User: A glutamate sits in a loop of this DUF3788 family protein from unclassified Bacteroides, just past a tyrosine and an alanine. How does a nanobody engage it?

The target, possibly one domain of the protein: MSENVFLSKDVNPTEELIKANLADNYAQLEEIRKFIDDTFGETLEEWKNYGEKIGWLLKKLYKKRNLFFITVCDGYFNVTFVFGDKAVDSIVDSEISPSLKTALMEARKYAEGRGLSIKVEDDIYLPDIKKLLQIKVNN

The starting nanobody: EVQLVESGGGLVQTGGSLRLSCTASGSISKFDSMGWYRQVPGTQYELVAGITSDGETSYEDSVKGRFTISRDNAKNTLYLQMNSLKPEDTGMYYCAGTIFPLFPDSWGQGTQVTVSS

In silico complex, binder last:
Amino acid sequence: MSENVFLSKDVNPTEELIKANLADNYAQLEEIRKFIDDTFGETLEEWKNYGEKIGWLLKKLYKKRNLFFITVCDGYFNVTFVFGDKAVDSIVDSEISPSLKTALMEARKYAEGRGLSIKVEDDIYLPDIKKLLQIKVNN
Amino acid sequence: EVQLVESGGGLVQTGGSLRLSCTASGSISKFDSMGWYRQVPGTQYELVAGITSDGETSYEDSVKGRFTISRDNAKNTLYLQMNSLKPEDTGMYYCAGTIFPLFPDSWGQGTQVTVSS
Repeated sequence: MSENVFLSKDVNPTEELIKANLADNYAQLEEIRKFIDDTFGETLEEWKNYGEKIGWLLKKLYKKRNLFFITVCDGYFNVTFVFGDKAVDSIVDSEISPSLKTALMEARKYAEGRGLSIKVEDDIYLPDIKKLLQIKVNN
Repeated sequence: EVQLVESGGGLVQTGGSLRLSCTASGSISKFDSMGWYRQVPGTQYELVAGITSDGETSYEDSVKGRFTISRDNAKNTLYLQMNSLKPEDTGMYYCAGTIFPLFPDSWGQGTQVTVSS
């Protein structure tokens, strides 16, 4: 969580600030949002501050489930998924990029599952993120 | 900061049972998830059982069917019922709560479980 631009709980994230910090990569965030709207319908976004060192994370919620967390950084963002065992099995059997499968299989298992954090600094991982979203919702 | 205190560990013979408790100094409803982790000397911590705020549970393969995690929000207590204990279940068991995703923020001091042949 090293490079979150939104650290202070006194400064709520705004869309203007998100766009300013992401610059060219704001388009990637909007493509992910559009995919979610087009594919899953009604979803909610919730910002939560996890203290001074972690800062604000954006939670994307579908039917009260957290689909992922977003950390807004300077010029890029991270998408962090948490997957349970069934979802991990589905990901291993899917067309997801091998590097992401490896990262997921090597991740430590926590009470909420395994984490997979994807740095979005261009459009390379957008197809994977879209597939991961479908797997997250179906499992 | 919520403090967690484990109890219920001890020495037990193979096939026996133990019930671990983890009592919190504050509300456990603030945690997105809670879990029991164990450490065998010379190894890293590993998840034994977890429970999310919406009640979804998970278990390490080796304990599935033998261990049951539960929580009582009114008592701010997390439990681990450990049945059919085996020597390989021996270890220091830690309770942990997670507010920040994927990294437990609050840890207890641990309770020792020793399963003898």

Reply: That glutamate, E112, takes hydrogen bonds from the nanobody's S33 and the backbone of its L102. The nanobody's framework lies along target R108 to A111, while CDR3 reaches target Y50, I54, L57 and F69. Numbering is sequential along each chain, with no antibody scheme. All structures and outcomes here are computed, and none has been checked by experiment.

User: CDR1's D32 grazes target Y50. What does D32H do?

Reply: It underperforms the start in silico. Histidine only brushes target E112, and such faint contacts don't explain the loss.

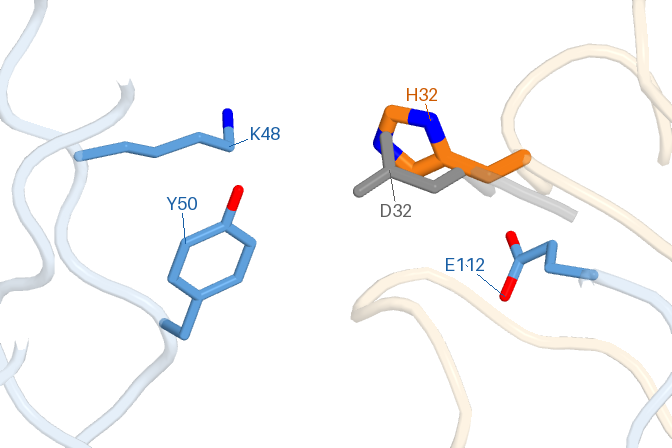
D32H near target K48, Y50 and E112, with the old side chain gray, the new one orange and target residues blue. Throughout, dashed lines are the polar contacts of just the one model drawn; the text goes by what most predictions agree on, which may be fewer bonds.

User: T98 in CDR3 hardly meets target E112. How about T98A?

Reply: Predicted binding is about the same, so the start remains the working design. Alanine is equally remote, and small contact shifts elsewhere seem to cancel. Threonine's hydroxyl looks dispensable.

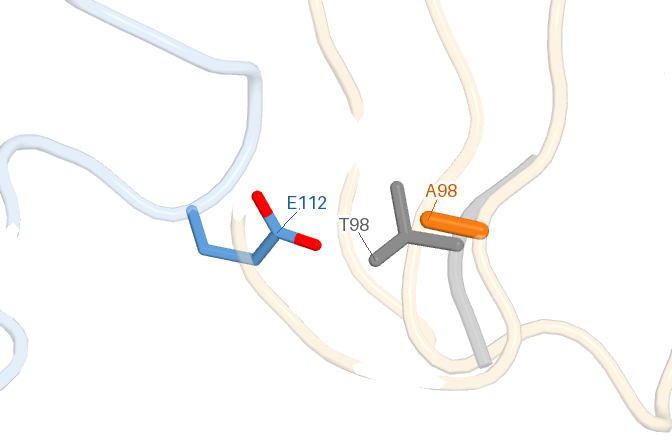
T98A beside target E112.

User: And T98Y, at that same marginal contact?

Reply: Predicted affinity falls sharply, and no reliable complex emerges. There may be no room for a ring at the base of CDR3.

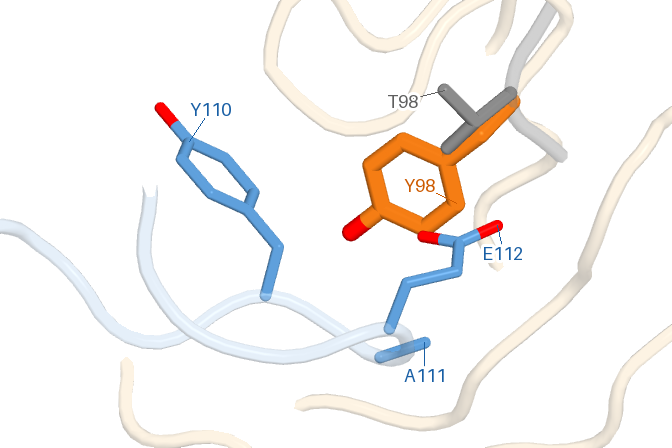
T98Y with target Y110, A111 and E112.

User: The nanobody's G50, in CDR2, skims target A111. What happens with G50A?

Reply: A large predicted loss, with no dependable placement on the target. Even a methyl group may crowd A111, or the nanobody may need glycine's backbone freedom.

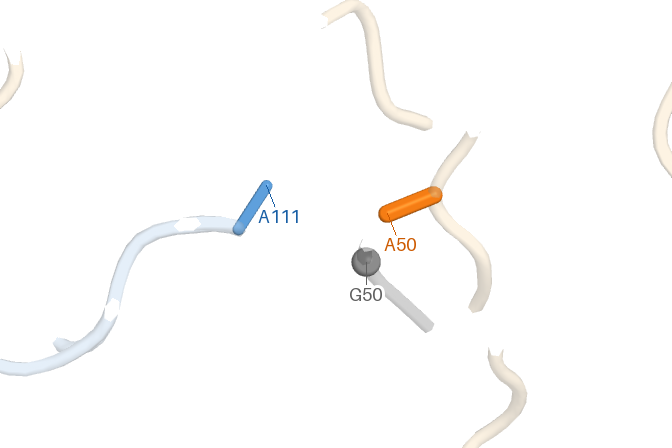
G50A beside target A111.

User: CDR3's L102 rests on target V82, E112 and G115, with backbone hydrogen bonds to Y110 and E112. What about L102V?

Reply: Predicted binding is weaker. Valine packs only against target Y110, and the backbone bond from nanobody Y45 to target R108 goes too. The shorter side chain probably cannot reach the strands carrying V82 and G115.

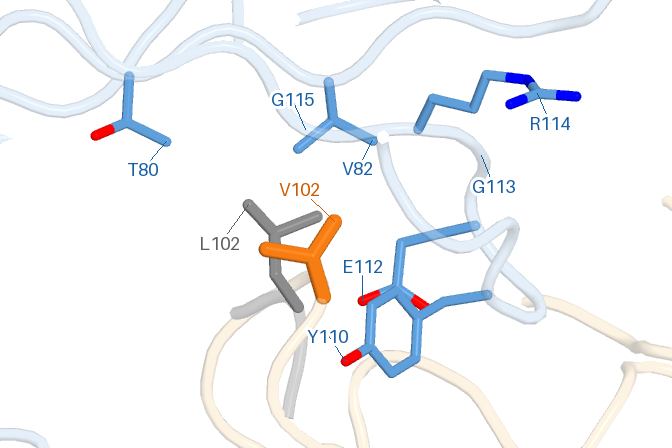
L102V among target V82, Y110, E112 and G115.

User: Its neighbor P101 nestles against target Y50, L57 and F69. How does P101T fare?

Reply: It underperforms badly in silico, leaving the binding geometry uncertain. Proline likely both stiffens CDR3 and offers this hydrophobic patch a nonpolar ring, which the more flexible, polar threonine cannot match.

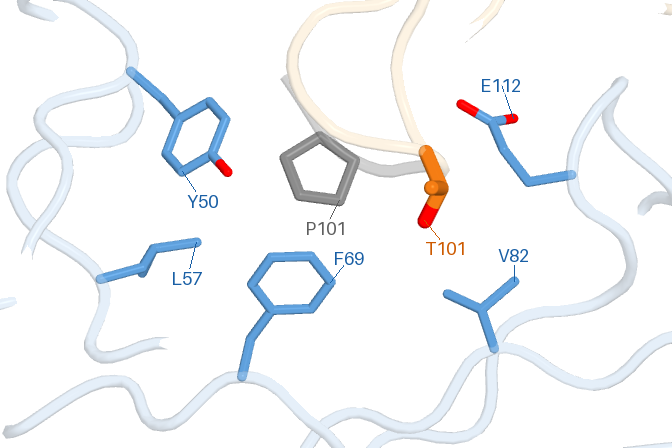
P101T facing target Y50, L57 and F69.

User: S58 in CDR2 hydrogen-bonds to the backbone of target A111. What does S58N give?

Reply: A predicted gain, and this becomes the working design. Asparagine keeps that bond, adds one to target D85's backbone and packs against D85, so the longer amide apparently bridges two segments. Nanobody K64 also forms a salt bridge with D85, T52 meets target E112, and Y59's backbone bonds to target K109, though Y37 stops packing on target Y110.

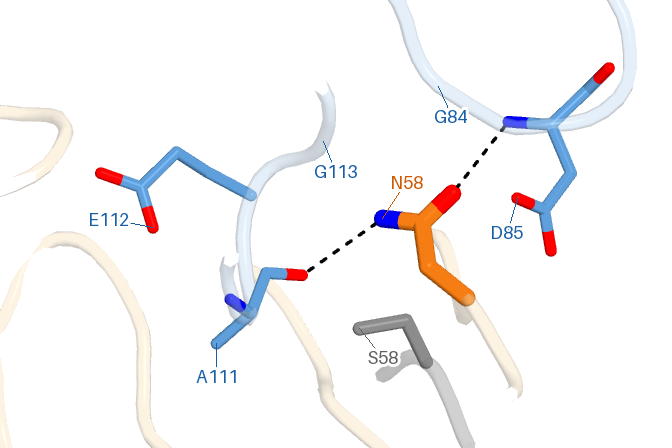
S58N with target D85, A111 and E112.

User: Back at the nanobody's G50, with its light touch on target A111, what about G50Y?

Reply: Predicted binding is far weaker, with no trustworthy complex. Since alanine also fares poorly, the position probably tolerates little beyond glycine.

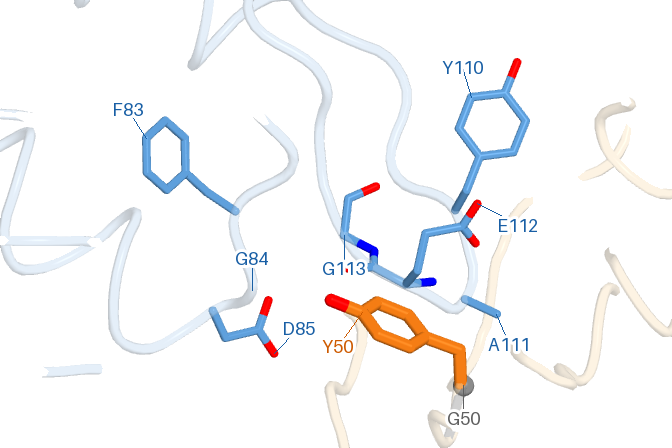
G50Y laid onto the earlier design's pose, near target D85, Y110, A111 and E112.

User: F100 in CDR3 lies against target Y50, I54 and L57. What comes of F100A?

Reply: It outperforms the working design in silico and replaces it, carrying S58N along. Alanine keeps only target Y50, while nanobody P101 picks up packing on L57. Perhaps removing the ring lets the loop settle better; touching more residues need not mean fitting well.

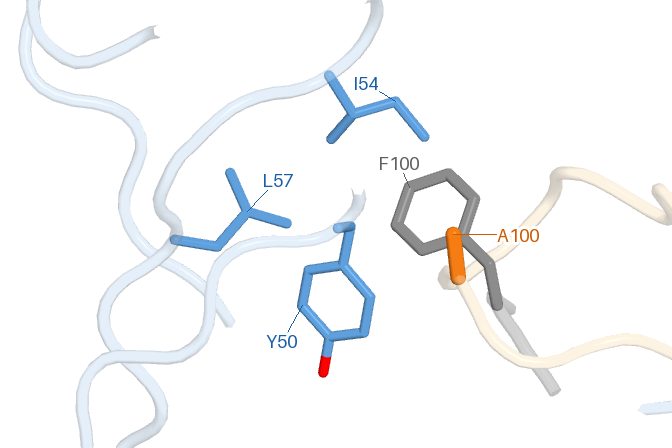
F100A with target Y50, I54 and L57.

User: L102 now packs against target V82, Y110, E112 and G115, its backbone bonded to E112. And L102T?

Reply: Predicted affinity drops steeply. Threonine keeps the backbone bond but packs only on Y110. Like valine, it is short and branches near the backbone, suggesting that leucine's reach matters. Its polarity may cost something more.

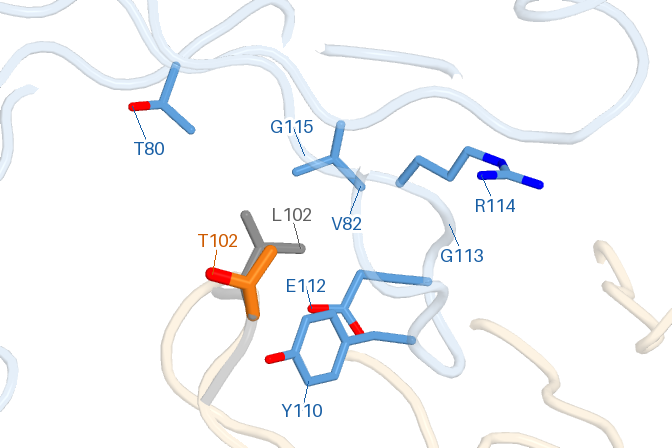
L102T among target V82, Y110, E112 and G115.

User: CDR3's D105 has no lasting contact with the target. What does D105E do?

Reply: Predicted affinity rises, and the swap joins the working design. Glutamate makes no consistent contact either, so the interface doesn't explain the gain. An effect on loop shape is possible.

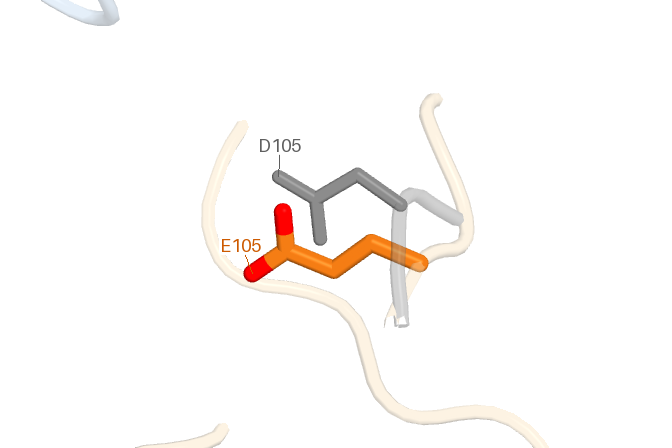
D105E, with no target residue close enough to be drawn.

User: Next door, P104 leans on target Y110. How about P104V?

Reply: The predicted loss is large. Valine still meets Y110, but nanobody N58 loses its packing on target D85, and Y59 its backbone bond to that residue. Proline's rigidity may position the loop, and through it the wider interface.

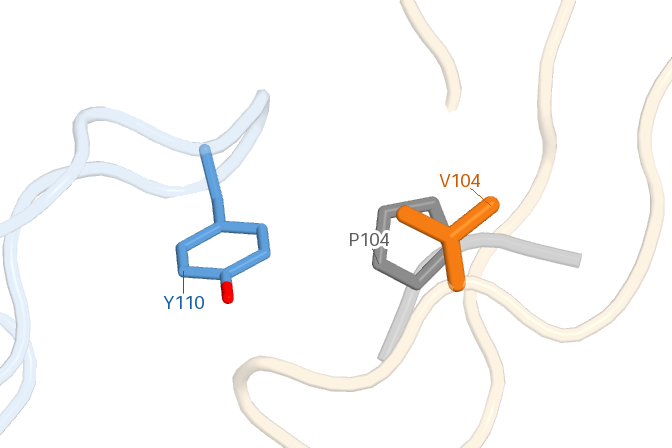
P104V against target Y110.

User: CDR3's F103 sits against target I54. What happens with F103I?

Reply: That design underperforms in silico. Isoleucine still reaches I54, so the contacts offer no clear cause. A broad, flat ring may cover it better.

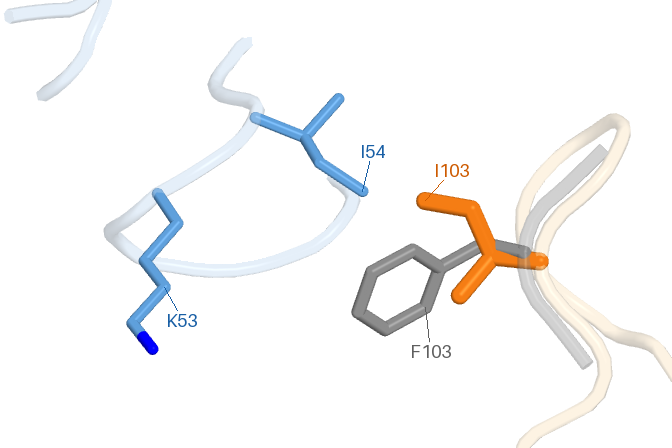
F103I near target K53 and I54.

User: The nanobody's T98 still just brushes target E112. What about T98V?

Reply: Predicted binding is much weaker. Valine brushes E112 too, but nanobody S33 loses its packing on target A111, and N58 lets go of target D85. With alanine tolerated and tyrosine not, this may be a cramped spot where a branched residue fits only if one arm is polar.

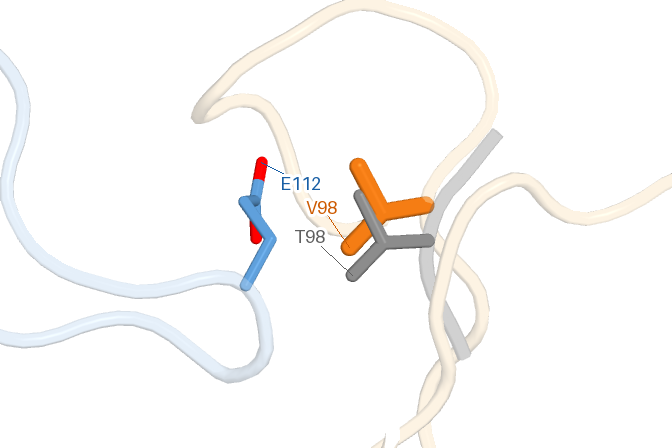
T98V beside target E112.

User: The nanobody's N58 bonds to the backbones of target D85 and A111 and packs against D85. How does N58V compare?

Reply: It brings a heavy predicted loss. Valine merely grazes target D85, K109 and A111. Its side chain cannot hydrogen-bond, which fits the trend: asparagine links both backbones, serine one and valine neither.

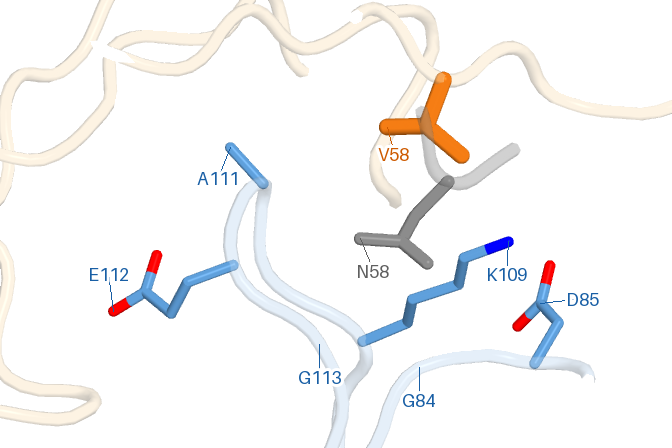
N58V with target D85, K109 and A111.

User: CDR1's S33 packs against target A111 and E112 and hydrogen-bonds to E112. What does S33T do?

Reply: Predicted affinity falls a long way. Threonine keeps the packing but loses the hydrogen bond, perhaps because its methyl turns the hydroxyl aside. Nanobody T52 leaves E112, N58 trades target D85 for the backbone of target Y110, and nanobody D61 comes close to the like-charged D85.

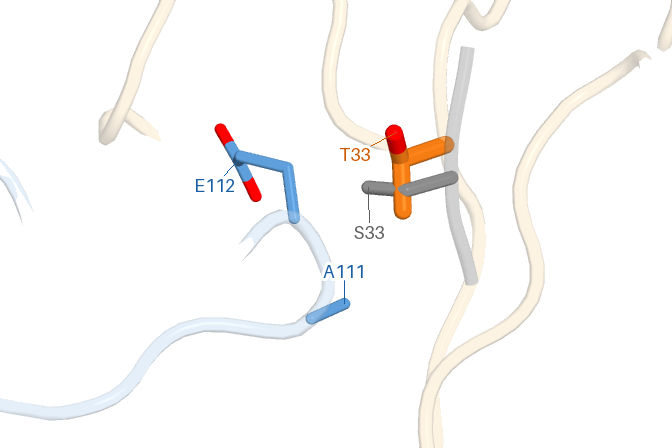
S33T with target A111 and E112.

User: Which design comes out best overall?

Reply: The one with S58N+F100A+D105E, which far outperforms the start in silico and has a confidently modelled interface.

Its sequence: EVQLVESGGGLVQTGGSLRLSCTASGSISKFDSMGWYRQVPGTQYELVAGITSDGETNYEDSVKGRFTISRDNAKNTLYLQMNSLKPEDTGMYYCAGTIAPLFPESWGQGTQVTVSS

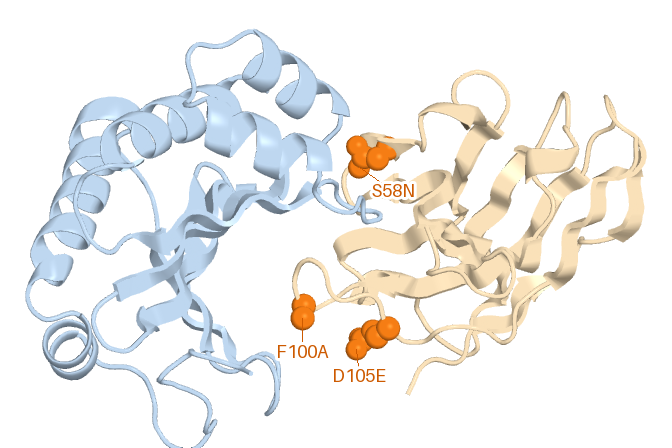
The whole final complex, with the target pale blue, the nanobody pale orange and the side chains that differ from the start as orange spheres.

User: So what does this target want from a binder?

Reply: The predictions favor a close fit around the target loop from R108 to E112. On the nanobody, that means serine at 33 to bond with E112, asparagine at 58 to bridge the backbones of D85 and A111, and leucine at 102 to reach V82 and G115. Framework Y37, Q44, Y45 and L47 also line this loop, though no swap probes them.

In CDR3, the predictions favor prolines at 101 and 104, against the target's hydrophobic patch and Y110 respectively, and phenylalanine at 103 over target I54. They prefer alanine to phenylalanine at 100 and, for unclear reasons, glutamate to aspartate at 105 and aspartate to histidine at 32.

They disfavor replacing the nanobody's G50 or either proline, shortening L102, or placing tyrosine or valine at 98, valine at 58 or threonine at 33. Near this target loop, even one extra methyl group can bring a large predicted loss.